Engineer: The target is ribosome-binding factor A from Candidatus Berkelbacteria. Its site spans helices near both ends of the chain, a strand and adjoining loops, and our starting design is a 70-residue helical minibinder.

Target sequence: MSHRQEKLSALFKKEISILIQETIPEEMGIVTLTELELTANIKEAKVYISLLDKSKEKEALKILNANSKGFQYFLGRKFRMKFTPKLIFLIDHGLDNIEKIDKILRKVSKK

Starting binder: QNEAQLRRLKRRYRKNKKFFKKLLKLLKKAKRLASSGDEEARKIYLELLRQYPIIKENIRIMAEAIRENQ

Structure prediction before any mutation:
Amino acid sequence: MSHRQEKLSALFKKEISILIQETIPEEMGIVTLTELELTANIKEAKVYISLLDKSKEKEALKILNANSKGFQYFLGRKFRMKFTPKLIFLIDHGLDNIEKIDKILRKVSKK
Amino acid sequence: QNEAQLRRLKRRYRKNKKFFKKLLKLLKKAKRLASSGDEEARKIYLELLRQYPIIKENIRIMAEAIRENQ
């Protein structure tokens, strides 16, 4: 990833993190942007999110992807971009199971 | 509209800070159990170490946004 792509990725990550918090309903629980991946041609940005409540993953993705064009438009205007990457929201499965971790550690510590 | 969004962001920020405190407690417990040789606790410790900076950064971003809109 080039130096310019790294700077753009950081700016997008910051702004998209706030857009998620402003858009996602509170009943979805804690939603975290874990990673943003710009393609080499900067036509797409894959936005990985993790939900604490795994039962809400499909609904959260539906909401965020339904808003992705609005987010894209906002970013393009804010950063005065001629061409703004398309946002694709995806689930980060590698950060799951904090609730399971709590249960496991409680069980281990009782031993 | 902006005030409602700011109130919502503040609520999310507080909720995430609560969760982060829980994450820190789990990290400390996992580290202790891993040090005593528990293999499952060691795997959990490494996963929490990976998650910790990500959660912290998301909270920092929310705090910054709240300050900028007050």

Analyst: All structures and outcomes here are model predictions, so experiments might show something different.

Engineer: Is binding diminished in the candidate with the binder changes p.Arg12Phe, p.Ile55Asn and p.Glu68Trp?

Analyst: Yes, predicted binding is greatly diminished, and no reliable pose emerges. Binder Arg12 originally hydrogen-bonds to the backbone of target Gln21, Ile24 and Pro25, which a phenylalanine side chain cannot do. Binder Ile55 and Glu68 only graze the target, but any of the three changes could contribute.

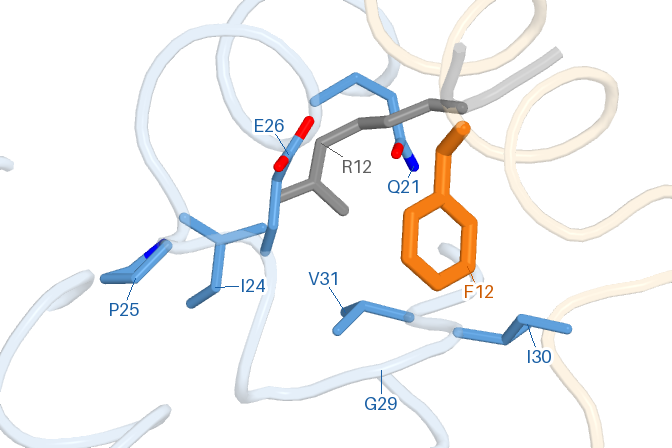
The p.Arg12Phe change is overlaid on the earlier pose, with the old side chain gray, the new one orange and target residues, including Gln21, Ile24 and Glu26, blue. Dashes in these pictures mark polar contacts in a single prediction; the discussion ignores those that don't recur across predictions.

Engineer: Does the binder bind better with p.Ile44Gly?

Analyst: Yes, it is predicted to, and this candidate becomes the reference, the design we build on and compare against. Ile44, in the binder's second helix, rests against target Ile101, Ile104 and Leu105, whereas glycine hardly reaches Ile101. Elsewhere, binder Gln5 and Arg8 gain packing on target Glu22, and binder Arg12 gains a hydrogen bond to target Gln21. Removing bulk may let the binder settle differently.

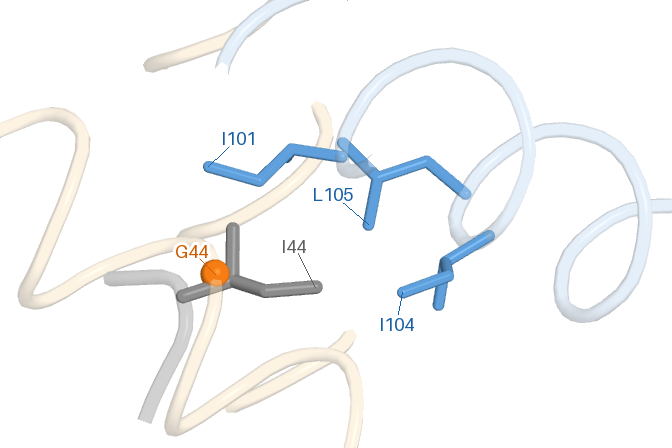
The p.Ile44Gly change is shown with target Ile101, Ile104 and Leu105.

Engineer: Does p.Phe19Leu weaken the interaction?

Analyst: Yes, the modelled interaction weakens sharply. Phe19, in the binder's first helix, spans target Ile30, Leu52, Leu95 and Ile98, and leucine keeps only Ile30 and Ile98. This hydrophobic patch appears to need the ring's breadth.

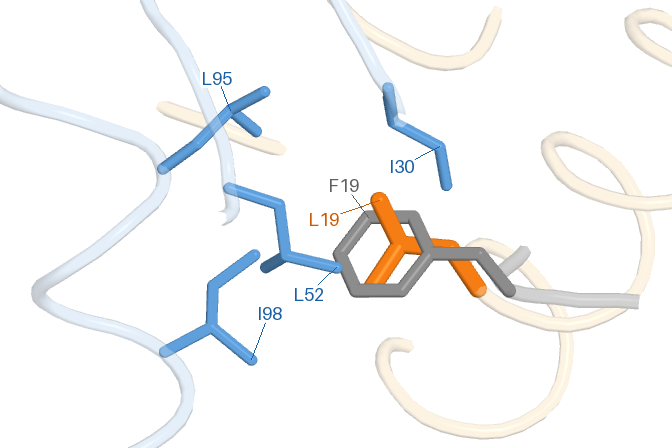
The p.Phe19Leu change is shown among target Ile30, Leu52, Leu95 and Ile98.

Engineer: A colleague thinks the candidate with p.Glu47His, p.Ile54Val and p.Asn58Arg binds more poorly than the reference. Is that true?

Analyst: Yes, far more poorly by prediction, with no dependable pose. In the reference, these second-helix residues touch target Ile101, Thr34 and Thr32 respectively, and binder Asn58 also hydrogen-bonds to the backbone of target Leu33. Arginine may be too long to fit there, though its effect is not isolated.

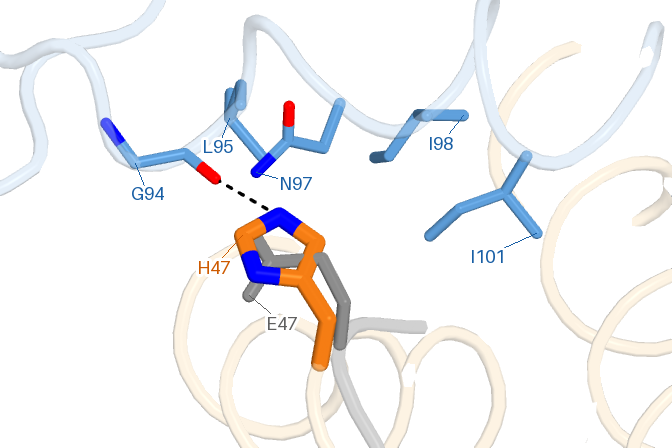
The p.Glu47His change appears near target Gly94, Leu95, Ile98 and Ile101.

Engineer: Is binding diminished with p.Arg11Leu, p.Asp38Tyr and p.Ile55Leu?

Analyst: Yes, computed binding falls steeply, and the binder's placement becomes uncertain. Leucine cannot keep binder Arg11's salt bridge to target Glu26. The other changes reshape side chains that touch target Val108 and Leu95, so the cause may be shared.

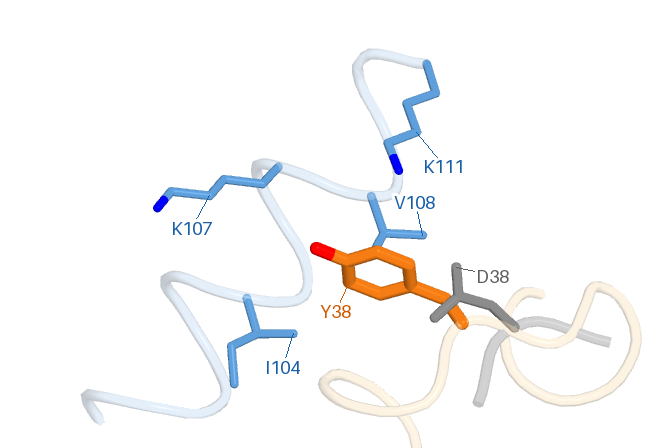
The p.Asp38Tyr change is overlaid on the earlier pose near target Ile104, Lys107 and Val108.

Engineer: Does the binder bind better with p.Lys22Arg?

Analyst: No, predicted binding is about the same, so the reference stands. Binder Lys22, in the first helix, has no lasting partner, while arginine forms salt bridges with target Glu99 and Asp102. The cost of taking those charges out of water may offset the pairing.

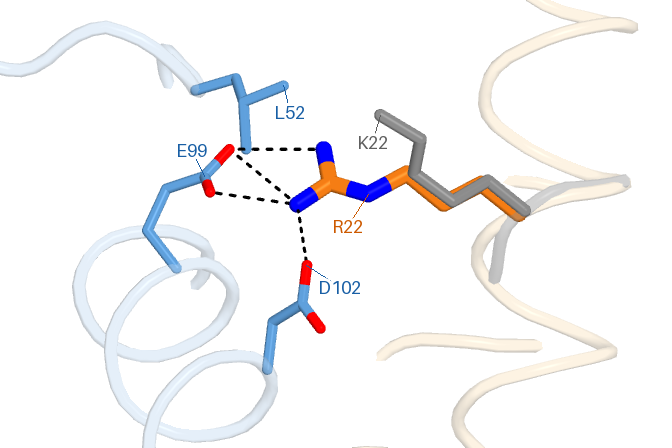
The p.Lys22Arg change is shown with target Leu52, Glu99 and Asp102.

Engineer: Does p.Leu48Phe weaken the interaction?

Analyst: Yes, it is predicted to weaken it greatly. Leu48, in the binder's second helix, touches target Ile98 and Ile101, but phenylalanine keeps only Ile98. Despite new contacts elsewhere, binder Phe19 also loses target Ile98, suggesting that the rigid ring disturbs neighbouring packing.

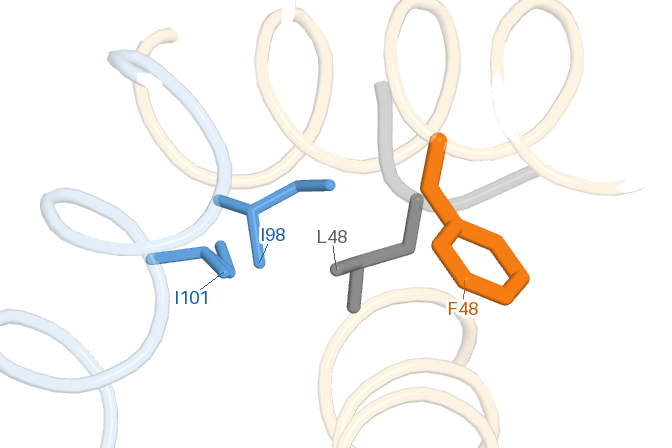
The p.Leu48Phe change appears beside target Ile98 and Ile101.

Engineer: Does the p.Asp38Val candidate bind more poorly than the reference, as my colleague suspects?

Analyst: No, modelled binding is comparable, and the change is not kept. This binder loop position meets target Val108 with either side chain, so making that contact hydrophobic brings no evident benefit.

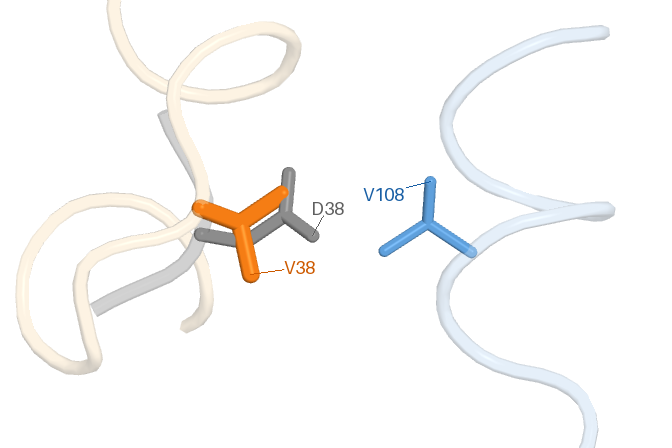
The p.Asp38Val change appears beside target Val108.

Engineer: Is binding diminished in the p.Leu33Ala candidate?

Analyst: No, predicted binding is about level, and the reference stays. Leu33, in the binder's first helix, lies against target Leu105 and Val108, which alanine only brushes. That packing seems dispensable.

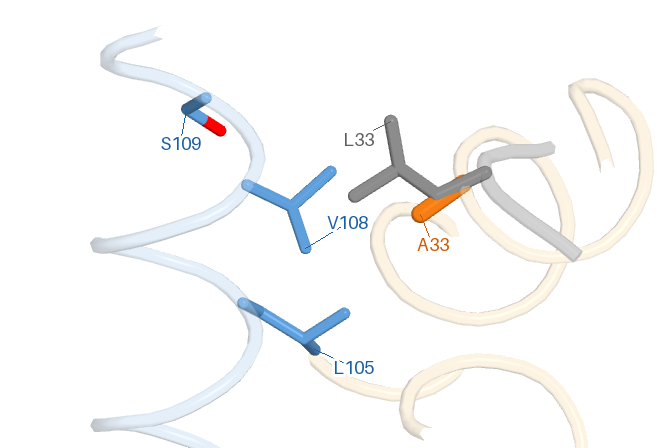
The p.Leu33Ala change is shown with target Leu105, Val108 and Ser109.

Engineer: Does the binder bind better with p.Ile54Gln?

Analyst: No, it is predicted to bind worse. Binder Ile54 sits against Thr34 on the target's strand, and glutamine keeps that contact while adding a hydrogen bond to its backbone. The bond may not repay the cost of confining a flexible, polar side chain.

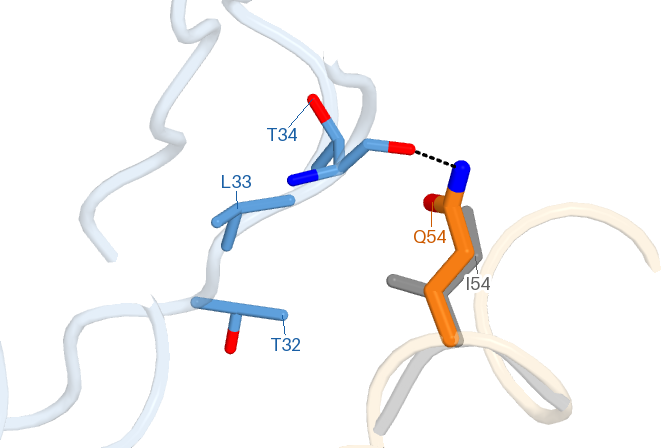
The p.Ile54Gln change appears alongside target Thr32, Leu33 and Thr34.

Engineer: Do p.Asn16Ser, p.Leu23Val and p.Leu33Thr together weaken the interaction?

Analyst: No, the computed interaction is essentially unaffected, and none is carried forward. Along the binder's first helix, position 16 loosens its contact with target Ile30, position 23 loses target Ile98, and position 33 keeps target Val108 but loses Leu105. These contacts look secondary, although a new hydrogen bond from binder Asn58 to target Ser17 may compensate.

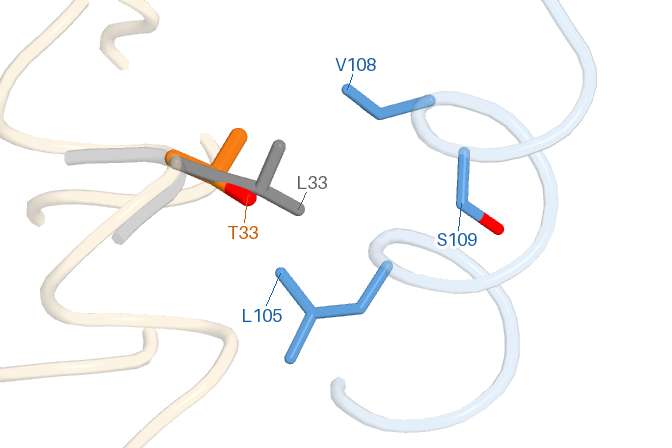
The p.Leu33Thr change is shown with target Leu105, Val108 and Ser109.

Engineer: My colleague expects poorer binding with p.Lys29Met, p.Gly44Phe and p.Ile61Asp. Do you agree?

Analyst: Yes, predicted binding is poorer, and the pose shifts. Binder position 29 moves from target Leu105 to Lys107 and Val108, while binder Phe44 reaches target Leu95, Ile101 and Ile104. Binder Ile61 covers target Lys14, Ser17 and Ile18, but aspartate retains only Lys14. Renewed bulk at 44 or lost hydrophobic packing at 61 could matter, but the effects cannot be separated.

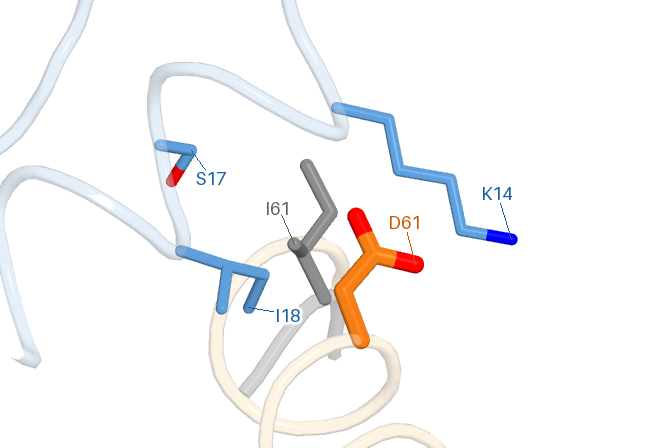
The p.Ile61Asp change appears near target Lys14, Ser17 and Ile18.

Engineer: Is binding diminished with p.Leu23Ile?

Analyst: No, expected binding is much the same, so the reference keeps leucine. Both isomers give the binder a hydrophobic contact with target Ile98, and the branching seems to matter little.

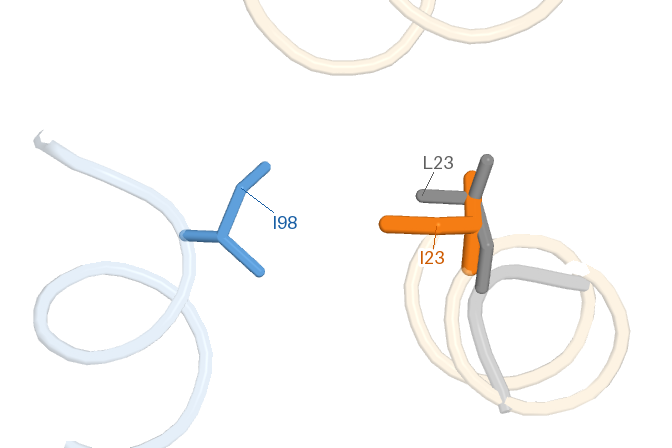
The p.Leu23Ile change appears beside target Ile98.

Engineer: Does the binder bind better with p.Lys15Ile?

Analyst: No, the prediction is far worse. Lys15, in the binder's first helix, only skims target Glu26 and Ile30, and isoleucine skims just Ile30. Some packing elsewhere disappears, including binder Leu23 on target Ile98. Losing a positive charge near target Glu26 might hurt, but the contacts do not explain so large a drop.

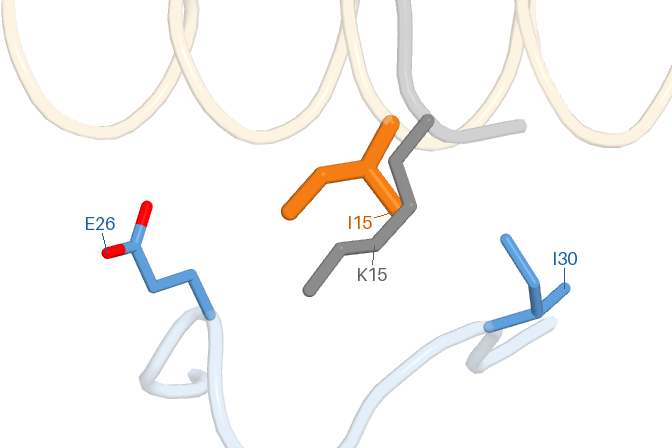
The p.Lys15Ile change is shown with target Glu26 and Ile30.

Engineer: Do p.Lys22Arg, p.Glu47Lys and p.Met62Leu weaken the interaction?

Analyst: No, the modelled interaction tightens, and all three join Gly44 in the new reference. Binder Arg22 gains packing on target Ile98 and salt bridges to target Glu99 and Asp102, though it approaches the like-charged target Arg106. Binder positions 47 and 62 keep their respective contacts with target Ile101 and Gln21. Since p.Lys22Arg alone makes little difference, the gain seems to need at least one companion change. Perhaps the charge reversal at 47 suits this acidic stretch of the target.

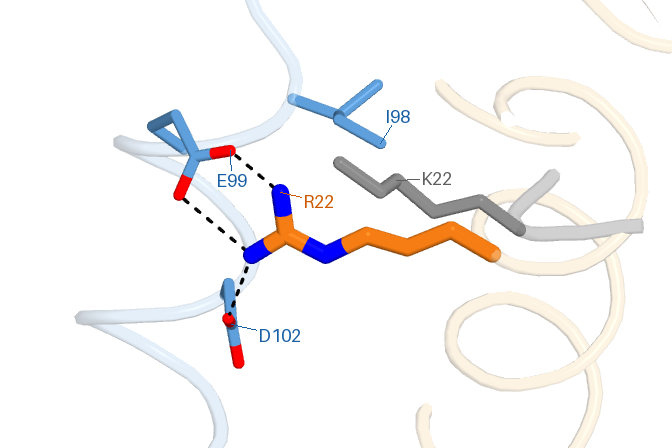
The p.Lys22Arg change is shown with target Ile98, Glu99 and Asp102.

Engineer: Is my colleague correct that p.Arg11Val, p.Leu23Asp and p.Lys47Arg give poorer binding than this reference?

Analyst: Yes, predicted binding is much poorer, with no trustworthy pose. Valine cannot form binder Arg11's salt bridge to target Glu26, and binder Asp23 would put a charge near hydrophobic target Ile98. Position 47, which touches target Ile101 in the reference, stays positive. No single change can be blamed.

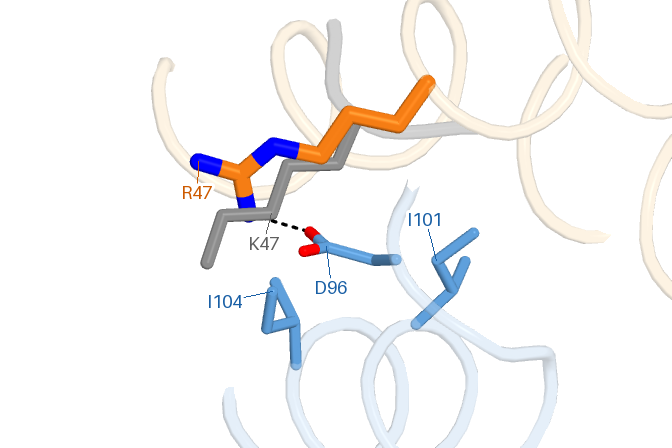
The p.Lys47Arg change appears near target Asp96, Ile101 and Ile104.

Engineer: Is binding diminished in the p.Leu26Trp candidate?

Analyst: Yes, computed binding is diminished. Leu26, in the binder's first helix, fits against target Ile98, Asp102 and Leu105. Tryptophan keeps these and adds target Glu99, but binder Arg22 loses its packing on target Ile98, so the large ring may crowd its neighbour.

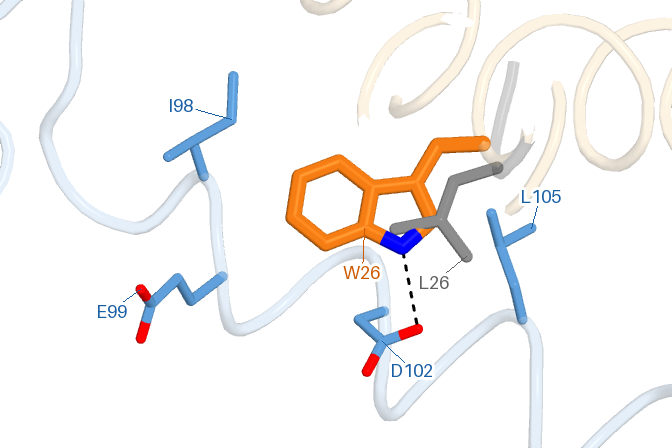
The p.Leu26Trp change is shown among target Ile98, Glu99, Asp102 and Leu105.

Engineer: Does the binder bind better with p.Arg8Asn, p.Arg12Asn and p.Leu23Ile?

Analyst: No, predicted binding is about the same, and the reference holds. Binder Arg8 and Arg12 hydrogen-bond to the backbone of target Glu22 and Ile24, and the asparagines between them bond to the backbone of target Gln21, Glu22 and Ile24. Binder Ile23 meets target Ile98 more fully than leucine does. Hydrogen bonding may matter more than charge at binder positions 8 and 12.

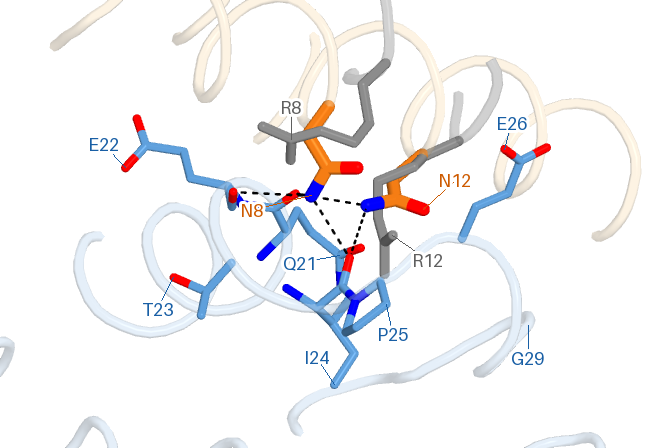
The p.Arg12Asn and p.Arg8Asn changes appear near target Gln21, Glu22, Ile24 and Glu26.

Engineer: Which design is best overall?

Analyst: The one carrying p.Lys22Arg, p.Ile44Gly, p.Glu47Lys and p.Met62Leu. It is predicted to bind better than the starting design, and its interface is modelled with confidence.

Final binder: QNEAQLRRLKRRYRKNKKFFKRLLKLLKKAKRLASSGDEEARKGYLKLLRQYPIIKENIRILAEAIRENQ

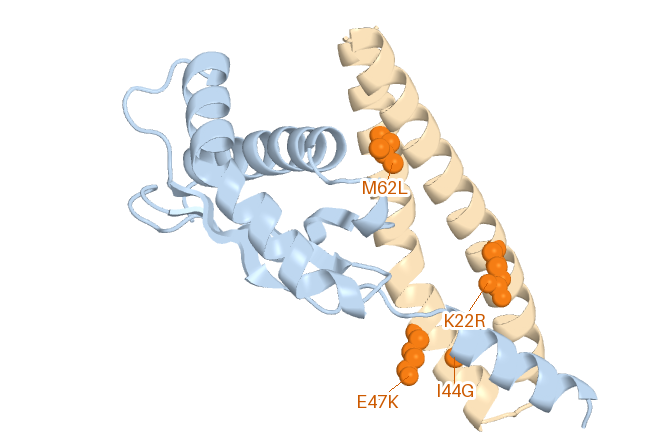
The whole final complex shows the target in pale blue and the binder in pale orange, with side chains that differ from the start as orange spheres.

Engineer: What does this target want from a binder?

Analyst: The predictions favor closely fitted hydrophobic side chains on the surface formed by target Ile30, Leu52, Ile98, Ile101 and Leu105. On the binder, that means phenylalanine at 19 and leucines at 26 and 48, with glycine preferred to isoleucine at 44. They also favor isoleucine over glutamine at 54, beside the target's strand, and keeping lysine at 15.

Around that core, the favored binder has hydrogen-bond donors at 8 and 12, Arg11 paired with target Glu26, Asn58 against the strand, Ile61 against target Ile18, and the combination of Arg22, Lys47 and Leu62. Support for these is less direct, because it comes from grouped changes. Binder positions 23, 33 and 38 tolerate modest substitutions.

The predictions argue against shrinking binder Phe19, putting aromatic rings at 26 or 48, or assuming that an added hydrogen bond or salt bridge will tighten binding by itself.